The target is ribosome-binding factor A from Peptoniphilaceae, a small bacterial protein that helps the small ribosomal subunit mature. Its site combines a mostly charged, proline-containing loop with neighbouring helices, and the binder is an antibody Fv.

Target sequence: MNSKRTQQISEEVRRAISDVIQNKLKDPRVPDIVSVSRVDVTNDLSFAKVYISFFTNEVEEAMQGINSSKGFIKKELSRMIKLRAMPELIFIHDDSIERGLEMNRLINEVNHGNRRDS

Starting Fv: VH: QVQLQQSGPRLVRPSQTLSLTCAISGDSVSSTSVVWSWIRQSPSRGLEWLGRTYLGTRWRDDYAVSVKSRITVNPDTSRNQFTLQLNSVTPEDTALYYCARTHKFSPDAGLQFHYWGQGTLVTVSS VL: QSALTQPASVSGSPGQSITISCTGTSSDDDELNTISWYQQHPDKAPKVLLYEVSKRASGVSSRFSGSKSGNTASLTISGLQAEDQADYHCSSFNHEEGWVFGGGTKLTVL

Predicted structure:
């Protein structure tokens, strides 16, 4: 499978998984605001790394909810996309948003550390 | 500690709306760590989960497929309670109705109903 | 639609061990990891015994244990006592339908 096709499949899988998580998962541990930031599918469709960002303080519980839903997510994905093989899904917490917010706070403290106005 | 106290009518006529209230003490209906459910029990169907409401980023609700077209579960933050509204009832809705609480989060609580109201027997008959 | 199947009744003598089964559909093994077990005495609300297959709720005797194999979860009561006579319900979380309960099992202590 060529790189362009792998990228197309990765984006189709990303959109489909995002829809399932946002609209079809019923596990209350999964927060309301969830983003699937990236999906990396192997050329042979053996594995798909699924990067997920949450807006929550309870990241471990959110990941438990996602991982306990893997079978359901694969079932819904098979209804939405026609793939020759269903890849094994590997869910990975993408903390880049949280790290970016923390970095901005630290930068603001350094740059405006003498502003103790409130 | 946490107590769930139910109220509502015990007799409802067919085609009317069944309305029940679950008052909460020792906890807040707005707690973001719990889920509030209604469950009913009848001799013919056993225990049936009907629906739930809980606060995530916003209030969310989910309902059992069997009653989805007829049910509403609402929080009432000013009275610290939540309600069941089941429309267009028939005699098959005759049951003992329970409210119940689940924790959202593991590891100690899991997804189980660890607090239950006393139950309200509702009879639907003409 | 998913369903949980339990035997309608089981019986045992004091001191024996008994097992109550709870069988789901074969296609949703993830749902069996959410299995909870409830004990219900007459005229009382159900009381949780086990959750997440095998974890005991606070204050529950170690005589109650749980397991799963394939699409079947099991509740085992060892050292059966007269007060164990009750109805027993299993439940699981289903992503399409919410919480699902088994039909219940009446345990008679002989």
């Amino acid at each position: 499978m060529n790189s362009k096709r792998t990228q197309q499949i990765s984006e189709e899988v990303r959109r489909a998984i995002s829809d399932v998580i946002q609209n079809k998962l019923k596990d209350p541990r999964v927060p309301d605001i969830v983003s699937v930031s990236r999906v990396d599918v192997t050329n042979d469709l053996s594995f798909a790394k699924v990067y997920i960002s949450f807006f929550t303080n309870e990241v471990e519980e959110a990941m438990q909810g996602i991982n306990s839903s893997k079978g359901f997510i694969k079932k819904e994905l098979s209804r939405m996309i026609k793939l020759r093989a269903m890849p094994e899904l590997i869910f990975i917490h993408d903390d880049s948003i949280e790290r970016g917010l923390e970095m901005n706070r630290l930068i603001n403290e350094v740059n405006h550390g003498n502003r103790r106005d409130s | 500690q946490v107590q769930l106290q139910q109220s509502g009518p015990r007799l409802v006529r067919p085609s009317q709306t069944l309305s029940l209230t679950c008052a909460i003490s020792g906890d807040s209906v707005s707690s973001t760590s719990v889920v509030w459910s209604w469950i009913r029990q009848s001799p013919s169907r056993g225990l049936e989960w009907l629906g739930r409401t809980y606060l995530g980023t916003r209030w969310r609700d989910d309902y059992a497929v069997s009653v989805k077209s007829r049910i509403t579960v609402n929080p009432d933050t000013s009275r610290n309670q939540f309600t069941l509204q089941l429309n267009s009832v028939t005699p098959e809705d005759t049951a003992l109705y329970y409210c119940a609480r689940t924790h959202k989060f593991s590891p100690d609580a899991g997804l189980q109903f660890h607090y239950w109201g006393q139950g309200t027997l509702v009879t639907v008959s003409s | 639609q998913s369903a949980l199947t339990q035997p309608a009744s089981v019986s045992g003598s004091p001191g024996q061990s008994i097992t109550i089964s709870c069988t789901g559909t074969s296609s949703d093994d993830d749902e069996l990891n959410t299995i909870s077990w409830y004990q219900q005495h007459p005229d009382k609300a159900p009381k949780v015994l086990l959750y997440e297959v095998s974890k005991r709720a606070s204050g529950v005797s170690s005589r109650f244990s749980g397991s799963k194999s394939g699409n079947t979860a099991s509740l085992t009561i060892s050292g059966l006592q007269a007060e164990d006579q009750a109805d027993y319900h299993c439940s699981s979380f289903n992503h399409e339908e919410g919480w699902v309960f088994g039909g219940g099992t009446k345990l008679t202590v002989l």

All structures and outcomes here were computed, not measured. Numbering is sequential along each chain. Binder residues are marked heavy or light, and unmarked residues are the target's.

At the start, the heavy chain surrounded P28, held D32 and reached E58 and E61. The light chain met K26, D27 and the helix running through S69 to R79.

## Design 1

The first change was heavy T57Y + light D30N, and the predicted outcome was a decline in binding. Heavy T57 in CDR-H2 had hydrogen-bonded to D32 through its backbone, and light D30 in CDR-L1 had bonded to the G71 backbone. The variant could not be placed reliably, leaving the cause unresolved.

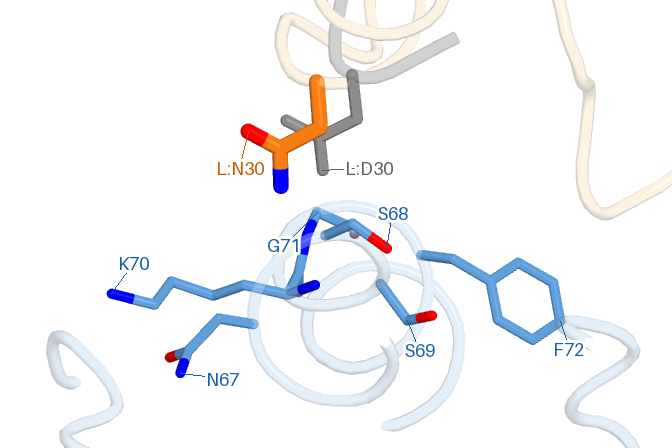
Light D30N beside target N67 to F72, with the old side chain gray, the new one orange and target residues blue. These views use one predicted model apiece and draw its polar contacts as dashes; the text counts only contacts that most of the models share.

## Design 2

The effect of heavy K104Y + heavy F105N + light D30R + light H95I, again judged against the start, was a large reduction in predicted binding. Heavy K104 had rested on P28 and heavy F105 on E58 and E61, while light D30 and light H95 hydrogen-bonded to the helix. With several contacts altered and no dependable pose, no single substitution could be blamed.

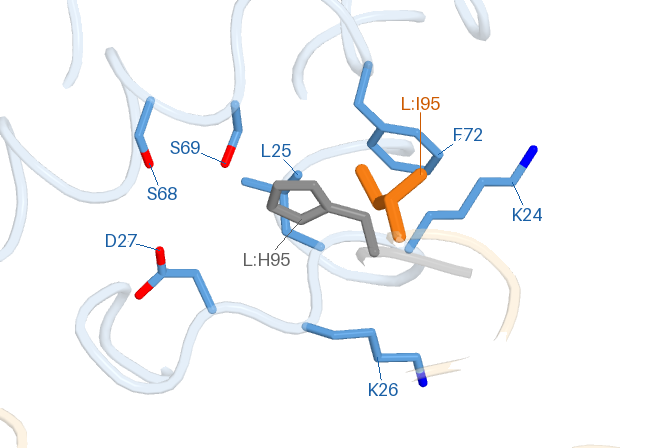
Light H95I, laid onto the earlier pose, near target K26, S69 and F72.

## Design 3

When heavy F105M was introduced, predicted binding held steady. The CDR-H3 phenylalanine had lain against E58 and E61, whereas methionine kept only E61. A flexible nonpolar side chain apparently sufficed, but it was not carried forward.

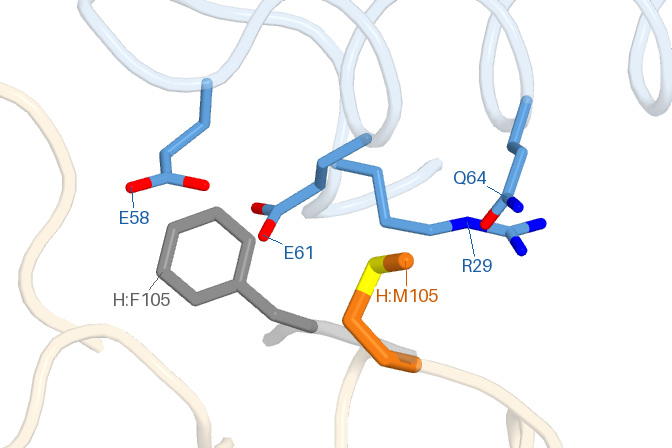
Heavy F105M near target R29, E58, E61 and Q64.

## Design 4

The same position next received heavy F105E, and predicted binding fell sharply. No reliable pose emerged, but a carboxylate where the ring had met E58 and E61 would probably be repelled by both.

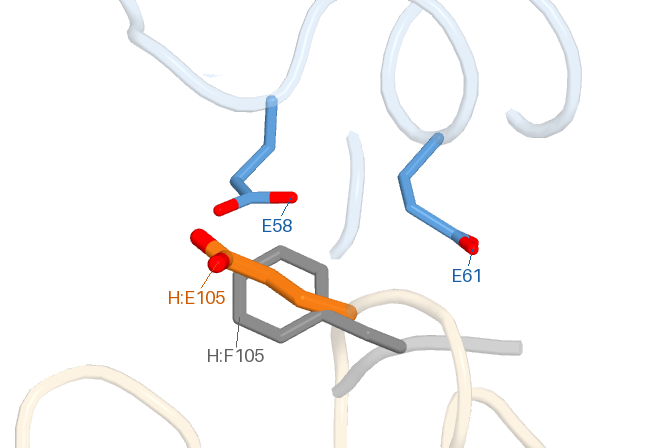
Heavy F105E, laid onto the earlier pose, near target E58 and E61.

## Design 5

Judged against the start, heavy Y54H + heavy F105Y improved predicted binding. Both new rings kept the old partners, P28 for heavy H54 and E58 and E61 for heavy Y105. Elsewhere, heavy R52 gained contact with P28 and light D30 with S68, while light E96 lost its R79 salt bridge. Neither substitution could be credited alone, and this became the working design.

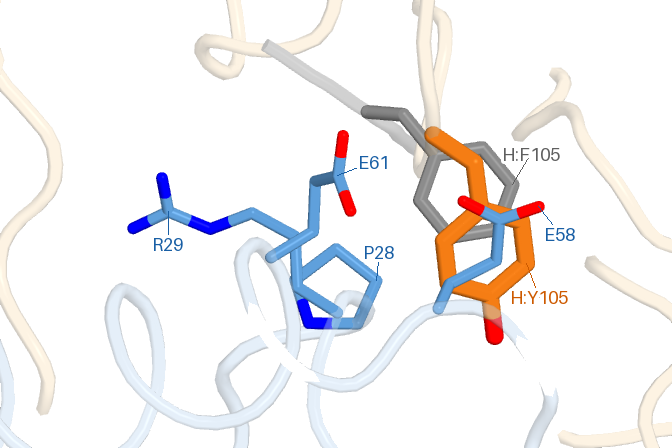
Heavy F105Y near target P28, R29, E58 and E61.

## Design 6

With heavy L111W in the working design, modelled binding stayed about the same. The CDR-H3 leucine had touched P28 and R29, and the larger tryptophan met D27 instead. Light E96 gained bonds to K26 and R79, but heavy D62 lost a K26 salt bridge, suggesting an even trade. Leucine was retained.

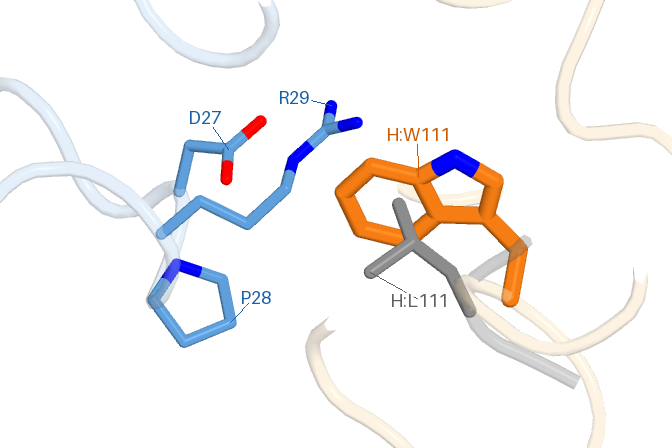
Heavy L111W near target D27, P28 and R29, with the old binder laid onto the new pose.

## Design 7

The next substitution was heavy T102I, and the predicted outcome was better binding. Neither side chain made a lasting target contact, and the contacts of heavy R52 with P28 and light E96 with K75 were lost, so the interface did not explain the gain. Isoleucine may have supported CDR-H3 through internal packing. It joined the working design.

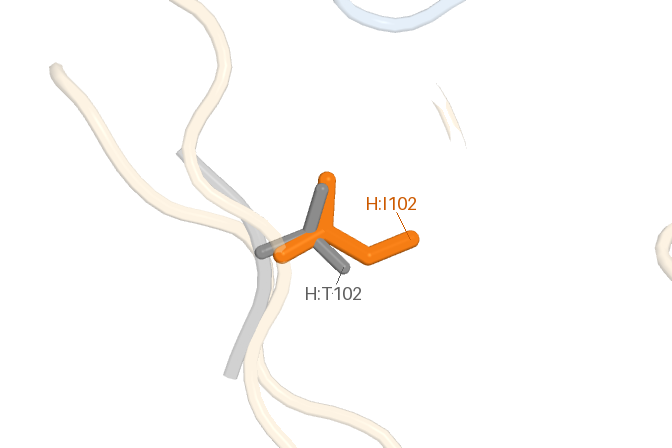
Heavy T102I, with no target residue close enough to draw.

## Design 8

The effect of heavy R52Q + heavy K104Q + heavy A109K + light D28F was a large drop in predicted binding. Heavy Q52 lost the arginine's hydrogen bond to the K26 backbone, while heavy Q104 stayed against P28. Heavy K109 only grazed E61, as light F28 did K75. The missing bond was a plausible contributor, though not isolated here.

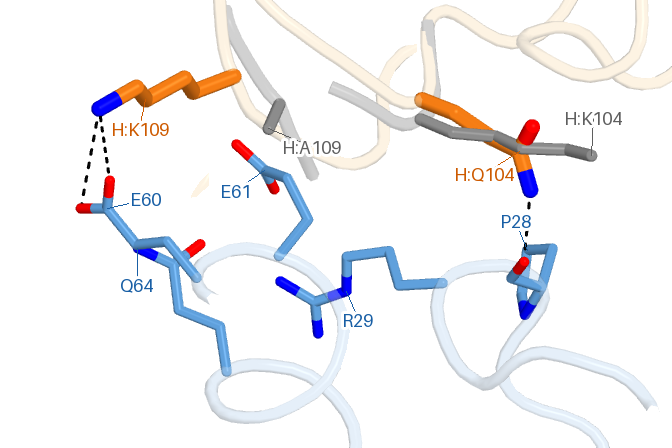
Heavy K104Q + heavy A109K near target P28, R29 and E61.

## Design 9

When heavy R52G + heavy G56A + light D28Y + light E96M were introduced, predicted binding declined. Light Y28 settled against F72 and K75, and light M96 exchanged a like-charge approach to E76 for contact with F72. Heavy A56 remained marginal to D32. The new packing seemingly could not offset hydrogen bonds lost from heavy R52 to K26, light D30 to K70 and light H95 to S69.

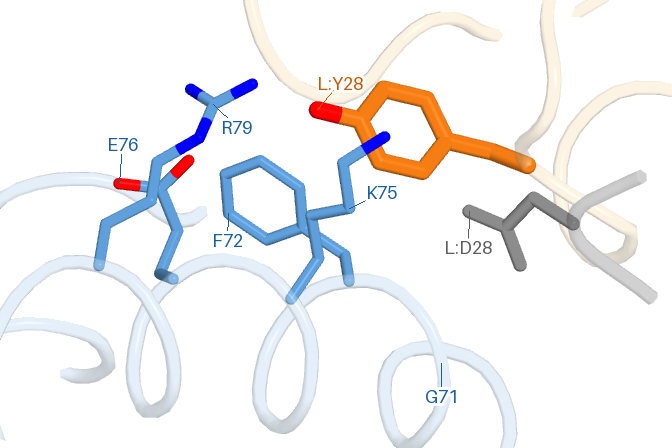
Light D28Y near target G71, F72 and K75.

## Design 10

Heavy R60K was tried next, with essentially no change in predicted binding. Lysine preserved both the packing and the salt bridge with D32, suggesting that either positive side chain could serve. The working design kept arginine.

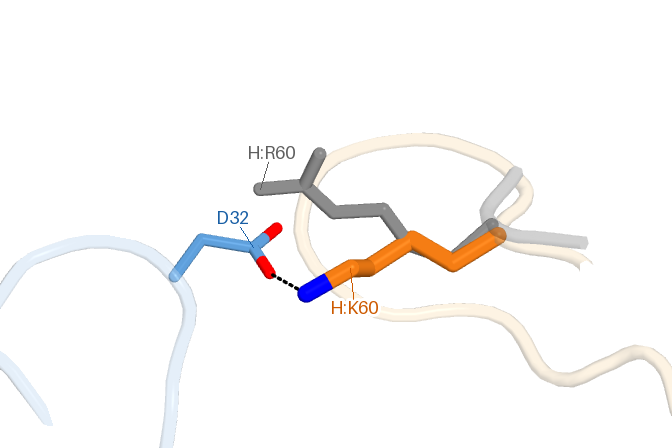
Heavy R60K beside target D32.

## Design 11

Against the working design, light H95W greatly reduced predicted binding. The CDR-L3 histidine had nestled among L25, S69 and F72 and hydrogen-bonded to S69. Tryptophan reached D27 and S68 but gave up L25 and that bond, and light D30 lost its bond to the K70 backbone. The larger ring probably fitted poorly between loop and helix.

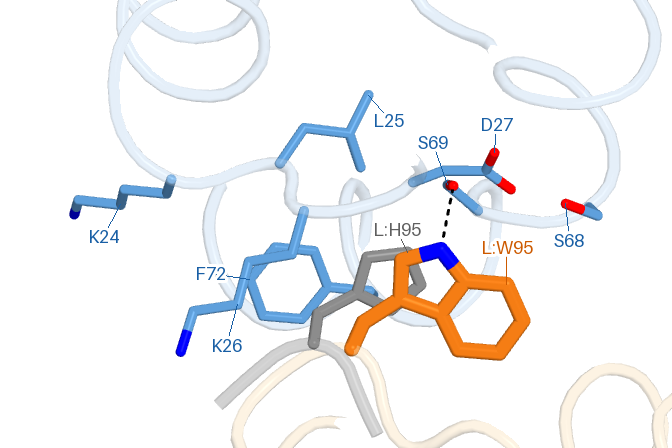
Light H95W near target L25, D27, S68, S69 and F72.

## Design 12

With heavy T57L + heavy Y105T + heavy L111T + light D30T, computed binding weakened. Light D30 had bonded to the backbone of K70, G71 and F72, whereas threonine merely rested on G71. Heavy L57 lacked the hydroxyl that had bonded to D32, heavy T105 lost E61, and heavy T111 kept P28. Any of the losses could have contributed.

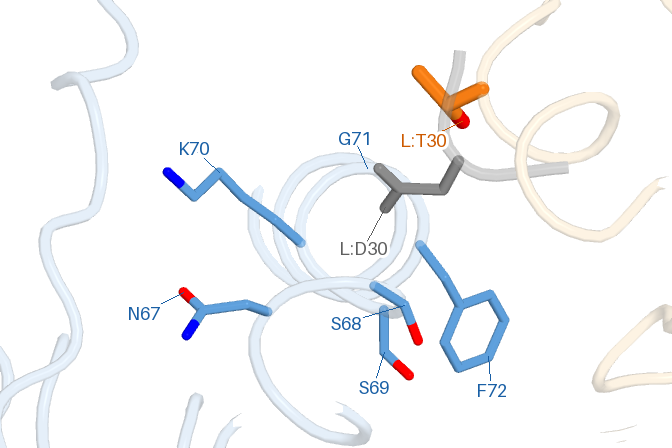
Light D30T beside target N67 to F72.

## Design 13

The change was heavy H54Y + heavy Y105F + heavy S106G + light G98L, and the predicted outcome was an improvement. Light L98 lay against K26, where glycine had made no stable contact, plausibly covering the lysine's hydrocarbon stem. Heavy G106 brushed E61. Of the restored starting residues, heavy Y54 kept P28, and heavy F105 touched R29 as well as E58 and E61. All four entered the working design, their separate effects unknown.

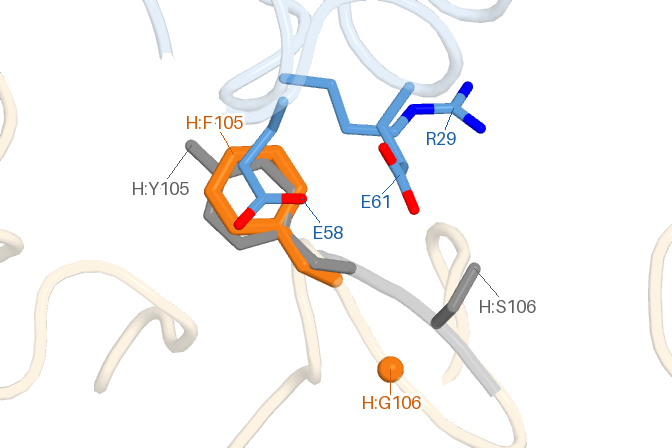
Heavy Y105F + heavy S106G near target R29, E58 and E61.

## Design 14

The effect of heavy R52Q alone was a reduction in predicted binding. The hydrogen bond to the K26 backbone disappeared and heavy L111 left P28, although light E52 gained a salt bridge with R29. Glutamine likely lacked the reach to replace arginine as a donor.

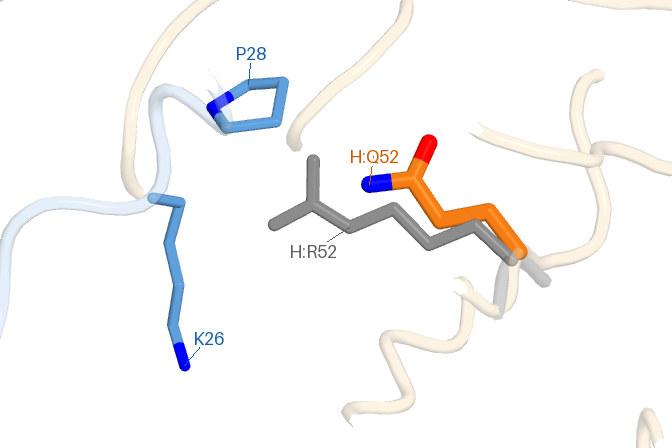
Heavy R52Q near target K26 and P28.

## Design 15

When heavy L55Y + heavy F105G + heavy H114D + light H95N were introduced, predicted binding held level. Light N95 kept the hydrogen bonds to S69 and the K26 backbone and added one to the D27 backbone. That may have balanced the packing lost at heavy G105, which only skimmed E61. Heavy positions 55 and 114 had no persistent target contact before or after. None of these substitutions was kept.

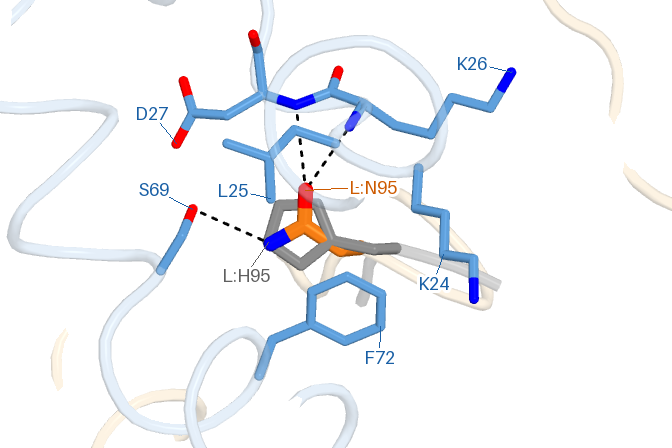
Light H95N near target K26, D27, S69 and F72.

## Design 16

The substitutions were light D30V + light H95Y, and the predicted outcome was a steep decline. Valine, whose side chain cannot hydrogen-bond, lost the aspartate's hold on the K70 to F72 backbone. Tyrosine kept contact with F72 but lost L25 and the bonds to K26 and S69. Both probably loosened the light chain's grip.

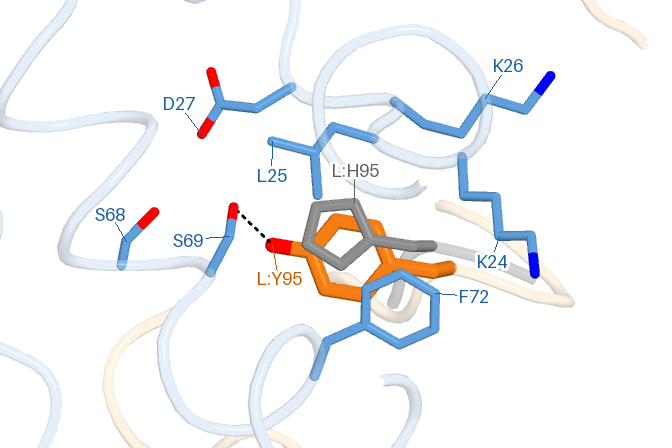
Light H95Y near target L25, K26, S69 and F72.

## Overall result

Design 13 was the best of the series, with far better predicted binding than the start. Its net difference was heavy T102I + heavy S106G + light G98L.

Final Fv: VH: QVQLQQSGPRLVRPSQTLSLTCAISGDSVSSTSVVWSWIRQSPSRGLEWLGRTYLGTRWRDDYAVSVKSRITVNPDTSRNQFTLQLNSVTPEDTALYYCARIHKFGPDAGLQFHYWGQGTLVTVSS VL: QSALTQPASVSGSPGQSITISCTGTSSDDDELNTISWYQQHPDKAPKVLLYEVSKRASGVSSRFSGSKSGNTASLTISGLQAEDQADYHCSSFNHEELWVFGGGTKLTVL

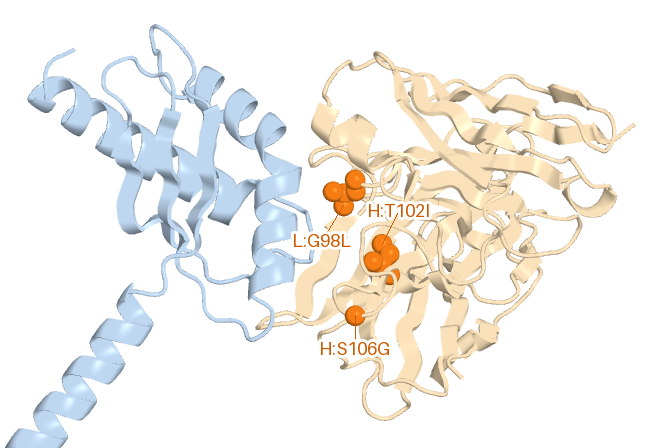
The final complex, with the target pale blue, the binder pale orange and side chains that differ from the start as orange spheres.

## What the target wants

Along the target loop, the predictions favored a long hydrogen-bond donor, heavy R52, at the K26 backbone, with heavy V35, heavy Y54, heavy K104 and heavy L111 enclosing P28. In the best model, K26 also met the nonpolar light F93 and light L98 and the acidic heavy D62. D32 was held by heavy T57, the heavy R58 backbone and a positive side chain at heavy 60.

At the helix, they favored compact polar residues: aspartate at light 30 for the K70 to F72 backbone, and histidine, or possibly asparagine, at light 95 for S69. Heavy 105 accepted an aromatic ring or methionine, and isoleucine was preferred to threonine at heavy 102 despite having no steady target contact.

The predictions argued against an acid at heavy 105, a bulky ring at light 95 and shortening heavy R52. Every design that replaced light D30 also fared worse, although that position was never changed alone.